The target is the bacterial response regulator Rcp1.

Target sequence: MLLKRPENDVAPVNLLLVEDDDFEAAAVKRAFLKARISNTIIRASDGEEALDILEGRHPEKSISSPLIALVDINMPRMGGMEFIAELRKRPHLSSLICFVLTTSSDPDDVSEAYALNVAGYIVKQTAGEDFSNLLNLLGDYWVTVQMPCSPAPHPVPS

Starting minibinder: GLQVYYEEDKKKREVTVRVEYDGFTEEYTIFFPNGPSNSYFKQALPIILAVIVFKAYRRLRRRREEQ

A model of the two together, with the target as the first chain:
């Protein structure tokens, strides 16, 4: 029996992907399809479109609960953090779980994200350091369940 | 080949993700200001990690092809 994490269609959380780069958004969708990850991805190109989708005003796109948002704020300043701030003003959206993806570790940006109660603040680091031994103890749980190519380091070297 | 590593530091409430492809590497740190106590959050994190890994893999493949 191949029992995997809840990701096996038991609790299909929908993803609102706020991403202004068409190629990045398409690549994520194709990757989910190839990996047979069945969670629905709805893409918004900016915060305004994201709000229209969430409020039921968008002519072509809709998304249903349960859902999370991943907001890539590496795009022009329009929309990313402002979108999250707008969510918090609306009682029916104020508890939406948001993750922020960025290249900024600027303390002011981190502080703003925390003040907006984001669930996670994801920073791409510029240093490609060796992570020798790093996941033997803790790390393969999530990777093994989610990644088809998860021959990642196991705790036991056999 | 593609290798994905991650490590949780519960004291800092962080997860570090390292993606390697043919000698090229990207790293991400995910900070959780309120910790991962919500069951809804537990369902969300794998999706988020998948997106990060796929974005990293795409960039690393491109860098490899440019050599």

All structures and outcomes here are computed predictions, and none has been tested experimentally.

Trial 1 makes the binder mutations E8→Y, A44→M and F54→M, and computed binding drops sharply. The variant has no reliable placement on the target. In the starting design, E8 makes no steady contact, while A44 in the helix touches target I68 and F54 lies against target A31, F32 and I37. Methionine may crowd the space around position 44, but the three effects cannot be separated.

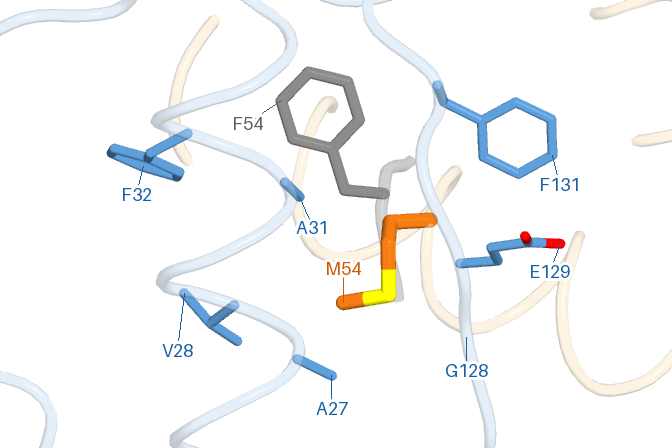
F54→M near target A31 and F32, with the old side chain in gray, the new one in orange and target residues in blue. Each close-up shows one of several predicted models, with close polar atoms joined by dashes; a bond that most other predictions lack is treated as absent in the text.

Trial 2 combines R18→Y and F41→Y, which are predicted to impair binding. R18, on the binder's second strand, rested on target F131, and F41, in the helix, on target F99. The variant cannot be placed with confidence. One possibility is that the hydroxyl added at 41 is costly in nonpolar surroundings.

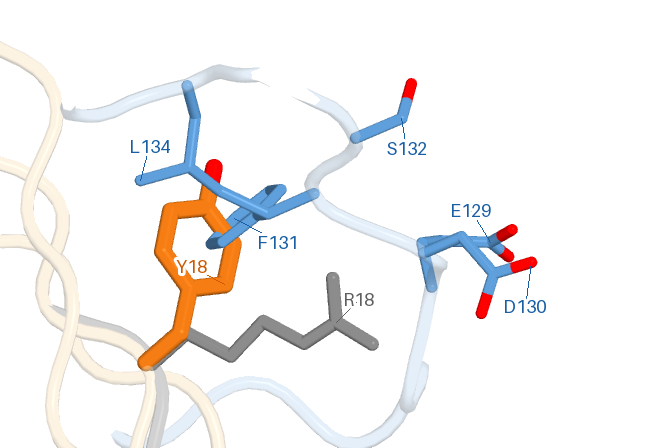
R18→Y near target F131, overlaid on the earlier pose.

Trial 3 changes three loop residues: K12→R, P33→F and G35→P. Computed binding goes up, and this design becomes the current lead. Proline 33 reached only target Y114, whereas phenylalanine lies among target V110, A113, Y114, V118 and Y121 and forms a backbone hydrogen bond with target A119. Unlike proline, it offers both a large aromatic surface and a backbone NH. Binder Q43 also gains hydrogen bonds to the backbone of target A11 and V13. Positions 12 and 35 make no steady contact, so F33 is the likeliest contributor, though it is not tested alone.

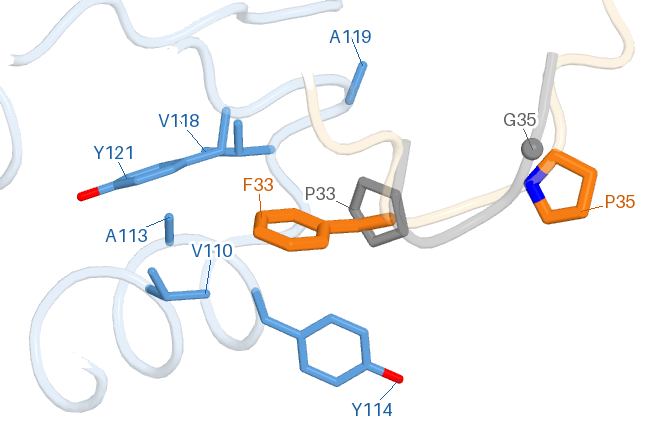
P33→F and G35→P, with target V110, Y114, V118 and Y121.

Trial 4 puts I52→N and R58→I in the helix. Computed binding falls steeply, leaving no dependable model of the complex. I52 had a hydrophobic contact with target I122, for which polar asparagine is a poor match. R58 lay along target F23 and A27 and formed a salt bridge with target E24, which isoleucine cannot do. Either loss could matter.

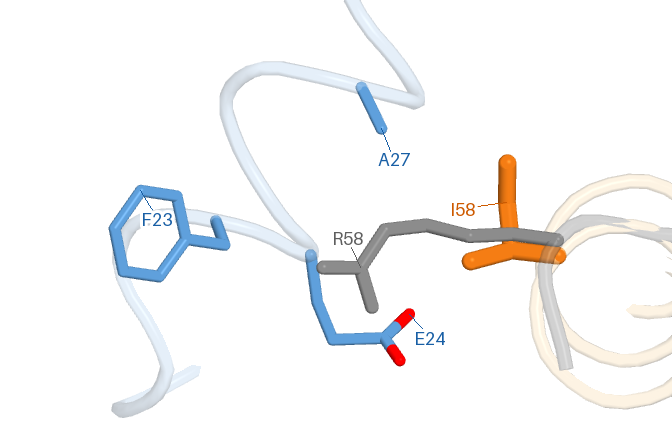
R58→I near target F23, E24 and A27, overlaid on the earlier pose.

In trial 5, A50→V and K55→E are predicted to impair binding severely. The variant's position on the target is uncertain. K55 formed salt bridges with target E19, E24 and D72, so glutamate would probably be repelled there. A50 sat against target F32, where a branched valine may lack room.

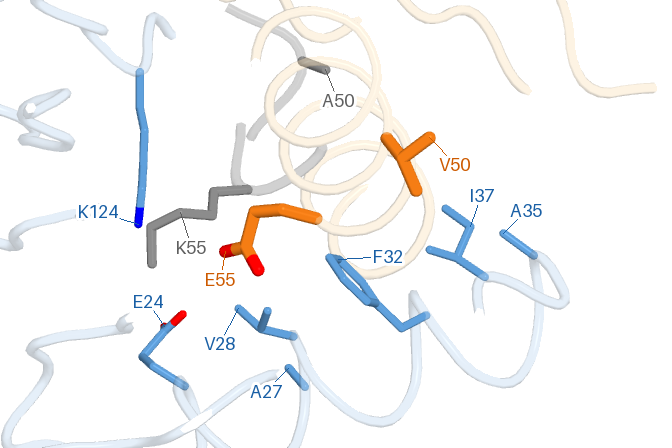
K55→E and A50→V, with target E24, V28 and F32.

Trial 6 introduces V4→G, E7→R and E8→G in the first strand, and computed binding goes down. None of the original residues touched the target steadily. In a shifted pose, R7 reaches target F131, G8 grazes target M147, and binder V15 also meets M147. These added contacts do not explain the decline, though two flexible glycines may destabilize the strand.

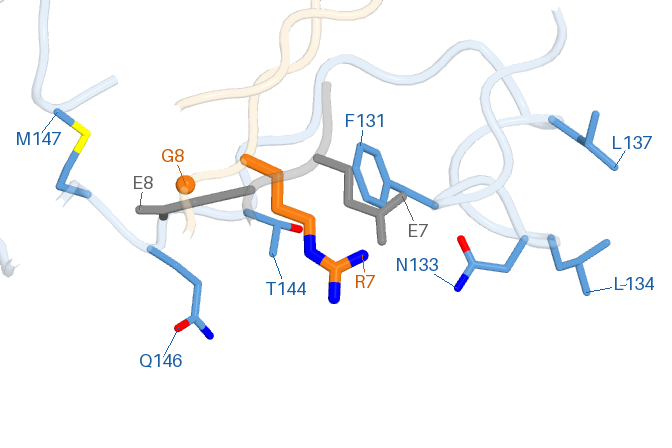
E7→R and E8→G, with target F131 and M147.

With I30→Y and Q43→R in trial 7, computed binding is much weaker. No convincing pose emerges. I30, on the third strand, rested against target I122, and Q43, in the helix, hydrogen-bonded to the backbone of target A11 and V13. Both replacements are larger and may not fit.

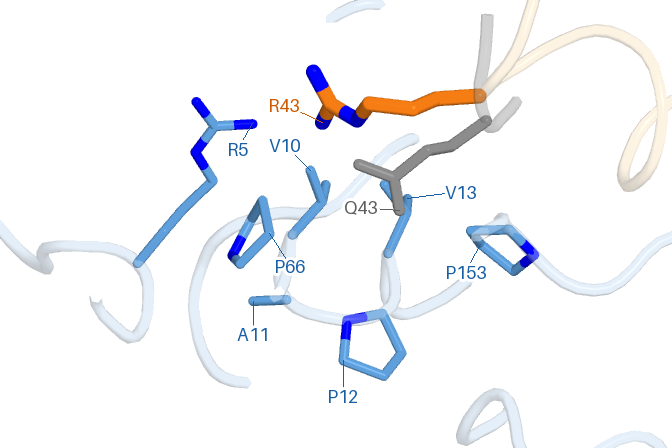
Q43→R near target A11, P12 and V13, overlaid on the earlier pose.

Trial 8 tries E27→H, F33→L and K55→I, and computed binding is essentially unchanged. H27 keeps the backbone hydrogen bond to target Q125, and L33 occupies much the same hydrophobic patch as phenylalanine. I55 still touches target V28 but has no salt bridges. As the pose shifts, binder Q43 loses its hydrogen bonds, while binder F31 reaches target L134 and L138. The K55 salt bridges thus appear dispensable here, although gains may be masking losses. The current lead stays.

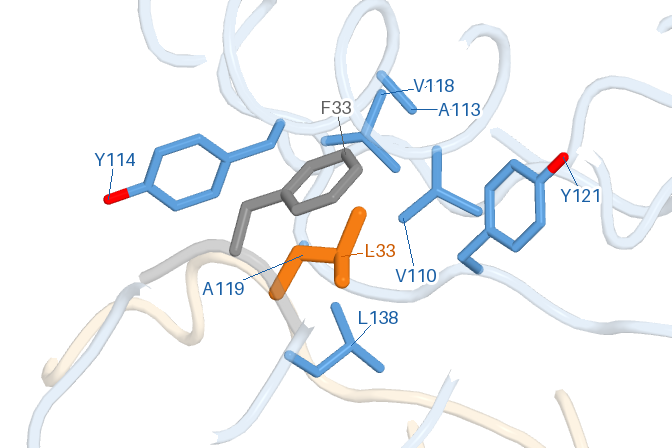
F33→L among target V110, A113, Y114 and Y121.

Trial 9 tests F31→M alone, with no appreciable change in computed binding. The pose moves, and methionine loses the contact with target V123 but keeps both the side-chain contact and the backbone hydrogen bond with target Y121. An aromatic ring seems unnecessary at this third-strand position. The current lead retains F31.

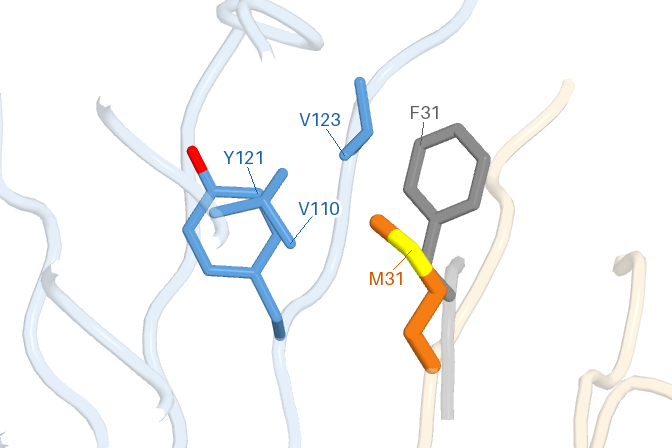
F31→M beside target Y121 and V123.

In trial 10, E27→D and N34→S leave computed binding about level, and neither is kept. D27 preserves the backbone hydrogen bond to target Q125, which suggests that the main chain matters most at this position. Loop residue 34 only brushes the target before and after. The pose shifts to bring binder F31 against target L134, L135 and L138, without a net benefit.

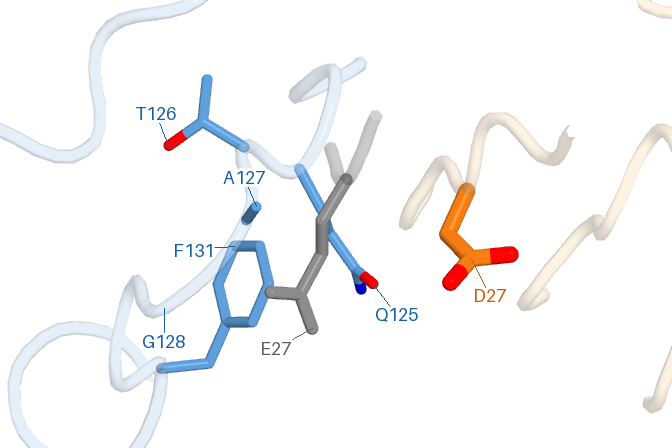
E27→D beside target Q125.

Trial 11 makes a single mutation in the helix, P46→E, which is predicted to improve binding. The variant becomes the current lead. Proline made no steady contact and glutamate only grazes target L3, so direct contact explains little. More plausibly, removing proline restores a backbone NH and lets the helix settle. The pose shifts, with binder E8 and V15 now touching target M147 and E8 hydrogen-bonding to its backbone.

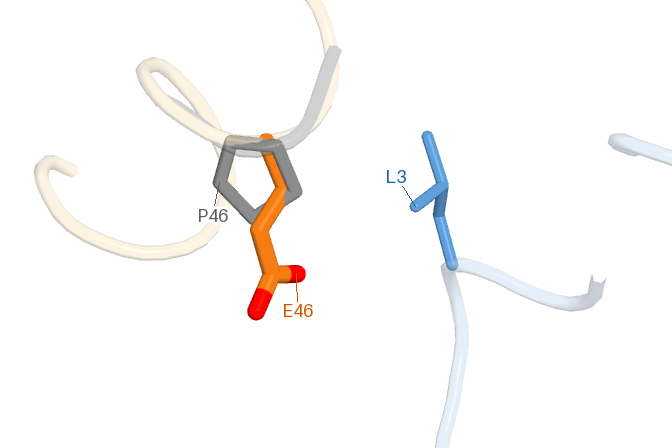
P46→E near target L3, with the old binder overlaid on the new pose.

Trial 12 brings E46→R, I47→L and F54→A, and computed binding rises. All three carry forward into the current lead. R46 lies against target I37. L47 keeps target V13, F32 and N39 but loses L15, and A54 touches only target V28, where phenylalanine also reached A27 and A31. The binder repositions, giving up its contacts with target M147. Its F32 and A44 now meet target F99, and its N34 forms a backbone hydrogen bond with target A119. Less bulk at 54 may let the helix seat differently, but no one mutation can be credited.

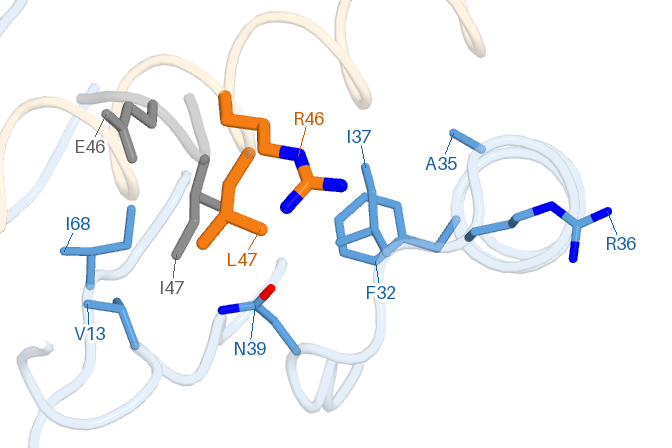
I47→L and E46→R, with target V13, F32, I37 and N39.

Trial 13 applies F31→E, L47→I and I48→E, and the predicted result is a large loss of binding. The complex can no longer be modelled reliably. F31 lay among target V123, L134, L135 and L138, and I48 against target F99 and I122. Burying carboxylates in these hydrophobic sites is the probable cause, since L47→I merely restores a residue that earlier leads carried.

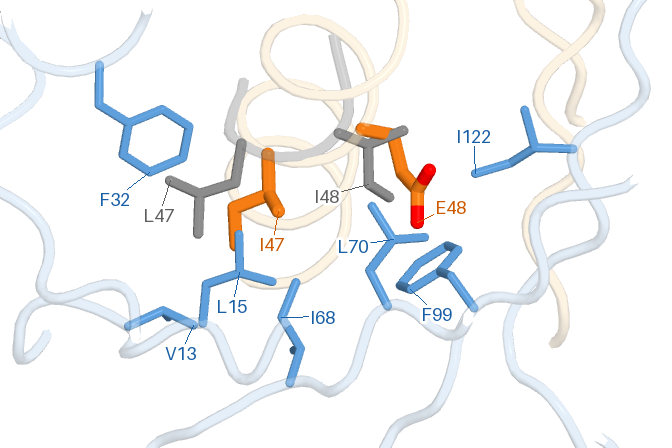
L47→I and I48→E near target F32, F99 and I122, overlaid on the earlier pose.

Trial 14 alters the helix with L47→K, A50→V and V51→A. Computed binding goes far down, and the binder finds no well-defined position. All three original residues touched target F32, with L47 also reaching target V13 and V51 reaching target V28 and L70. Lysine would bring charge into this largely nonpolar area, and alanine at 51 could leave a cavity. A50→V again accompanies a steep drop, but again alongside other mutations.

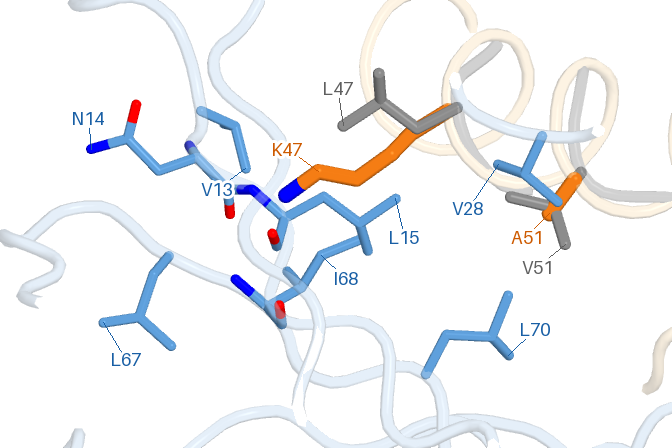
L47→K and V51→A near target V13, V28 and L70, overlaid on the earlier pose.

In trial 15, K11→E, R13→I and Y40→H are predicted to impair binding greatly. Loop position 11 makes no steady contact either way. R13, on the second strand, lay against target W142 and P153, while isoleucine just brushes W142. In the helix, Y40 covered target V10, V13 and P66, and the smaller, more polar histidine keeps only V13. Lost packing at both sites may account for the drop.

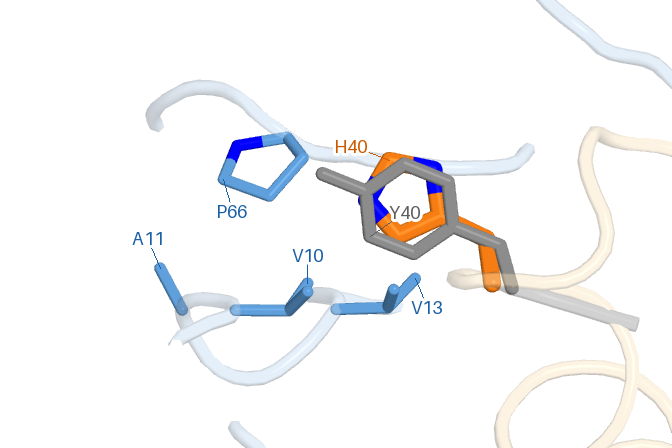
Y40→H with target V10, V13 and P66.

Trial 16 pairs K10→R with Y28→W, and computed binding improves, making this the current lead. Loop position 10 stays clear of the target. On the third strand, tyrosine touched target L101 and K124, and tryptophan's broader ring adds I122 and V123. The pose shifts, and binder E26 loses its salt bridge with target K124, while binder F31 and V51 lose some packing. The extra surface of W28 is the likelier source of the gain, though it is not isolated.

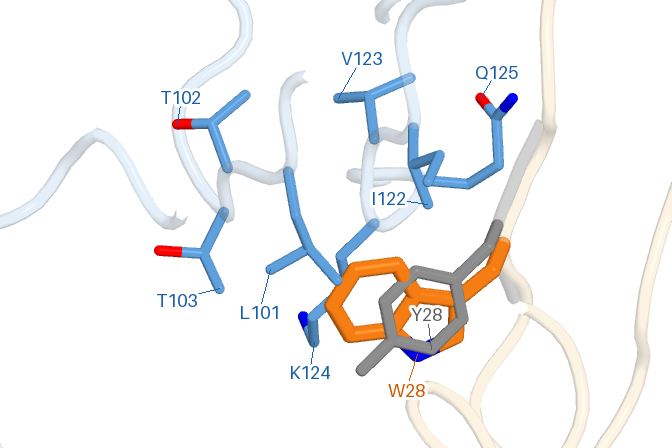
Y28→W against target L101, I122, V123 and K124.

The trial 16 design is the best overall and is predicted to bind far better than the starting minibinder. It carries K10→R, K12→R, Y28→W, P33→F, G35→P, P46→R, I47→L and F54→A.

Final sequence: GLQVYYEEDRKRREVTVRVEYDGFTEEWTIFFFNPPSNSYFKQALRLILAVIVAKAYRRLRRRREEQ

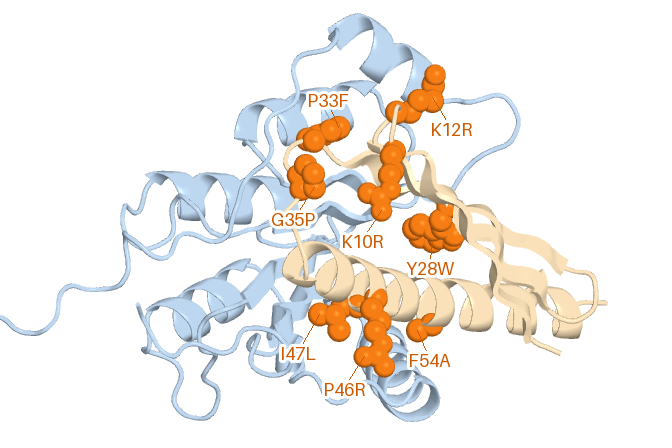
The final complex, with the target in pale blue, the binder in pale orange and side chains that differ from the start as orange spheres.

The predictions favor a binder that pairs a strand with this target and lays a helix alongside it. Binder positions 27, 29 and 31 form backbone hydrogen bonds with target Q125, V123 and Y121, and position 27 accepts varied side chains. The favored residues nearby are a large aromatic at 28 over target L101 and I122, phenylalanine or methionine at 31, and phenylalanine or leucine at 33 by target Y114.

In the helix, the predictions favor nonpolar residues at 47, 48, 51 and 52, facing target V28, F32, L70, F99 and I122, with alanine at 44, 50 and 54 and tyrosine at 40. K55 and R58 complement the acidic patch around target E24, although a variant with isoleucine at 55 holds level.

They disfavor proline at 46, charged or polar residues at the hydrophobic contacts, an acid at 55 and glycines in the first strand. Of these warnings, only the one about proline rests on a mutation tested alone.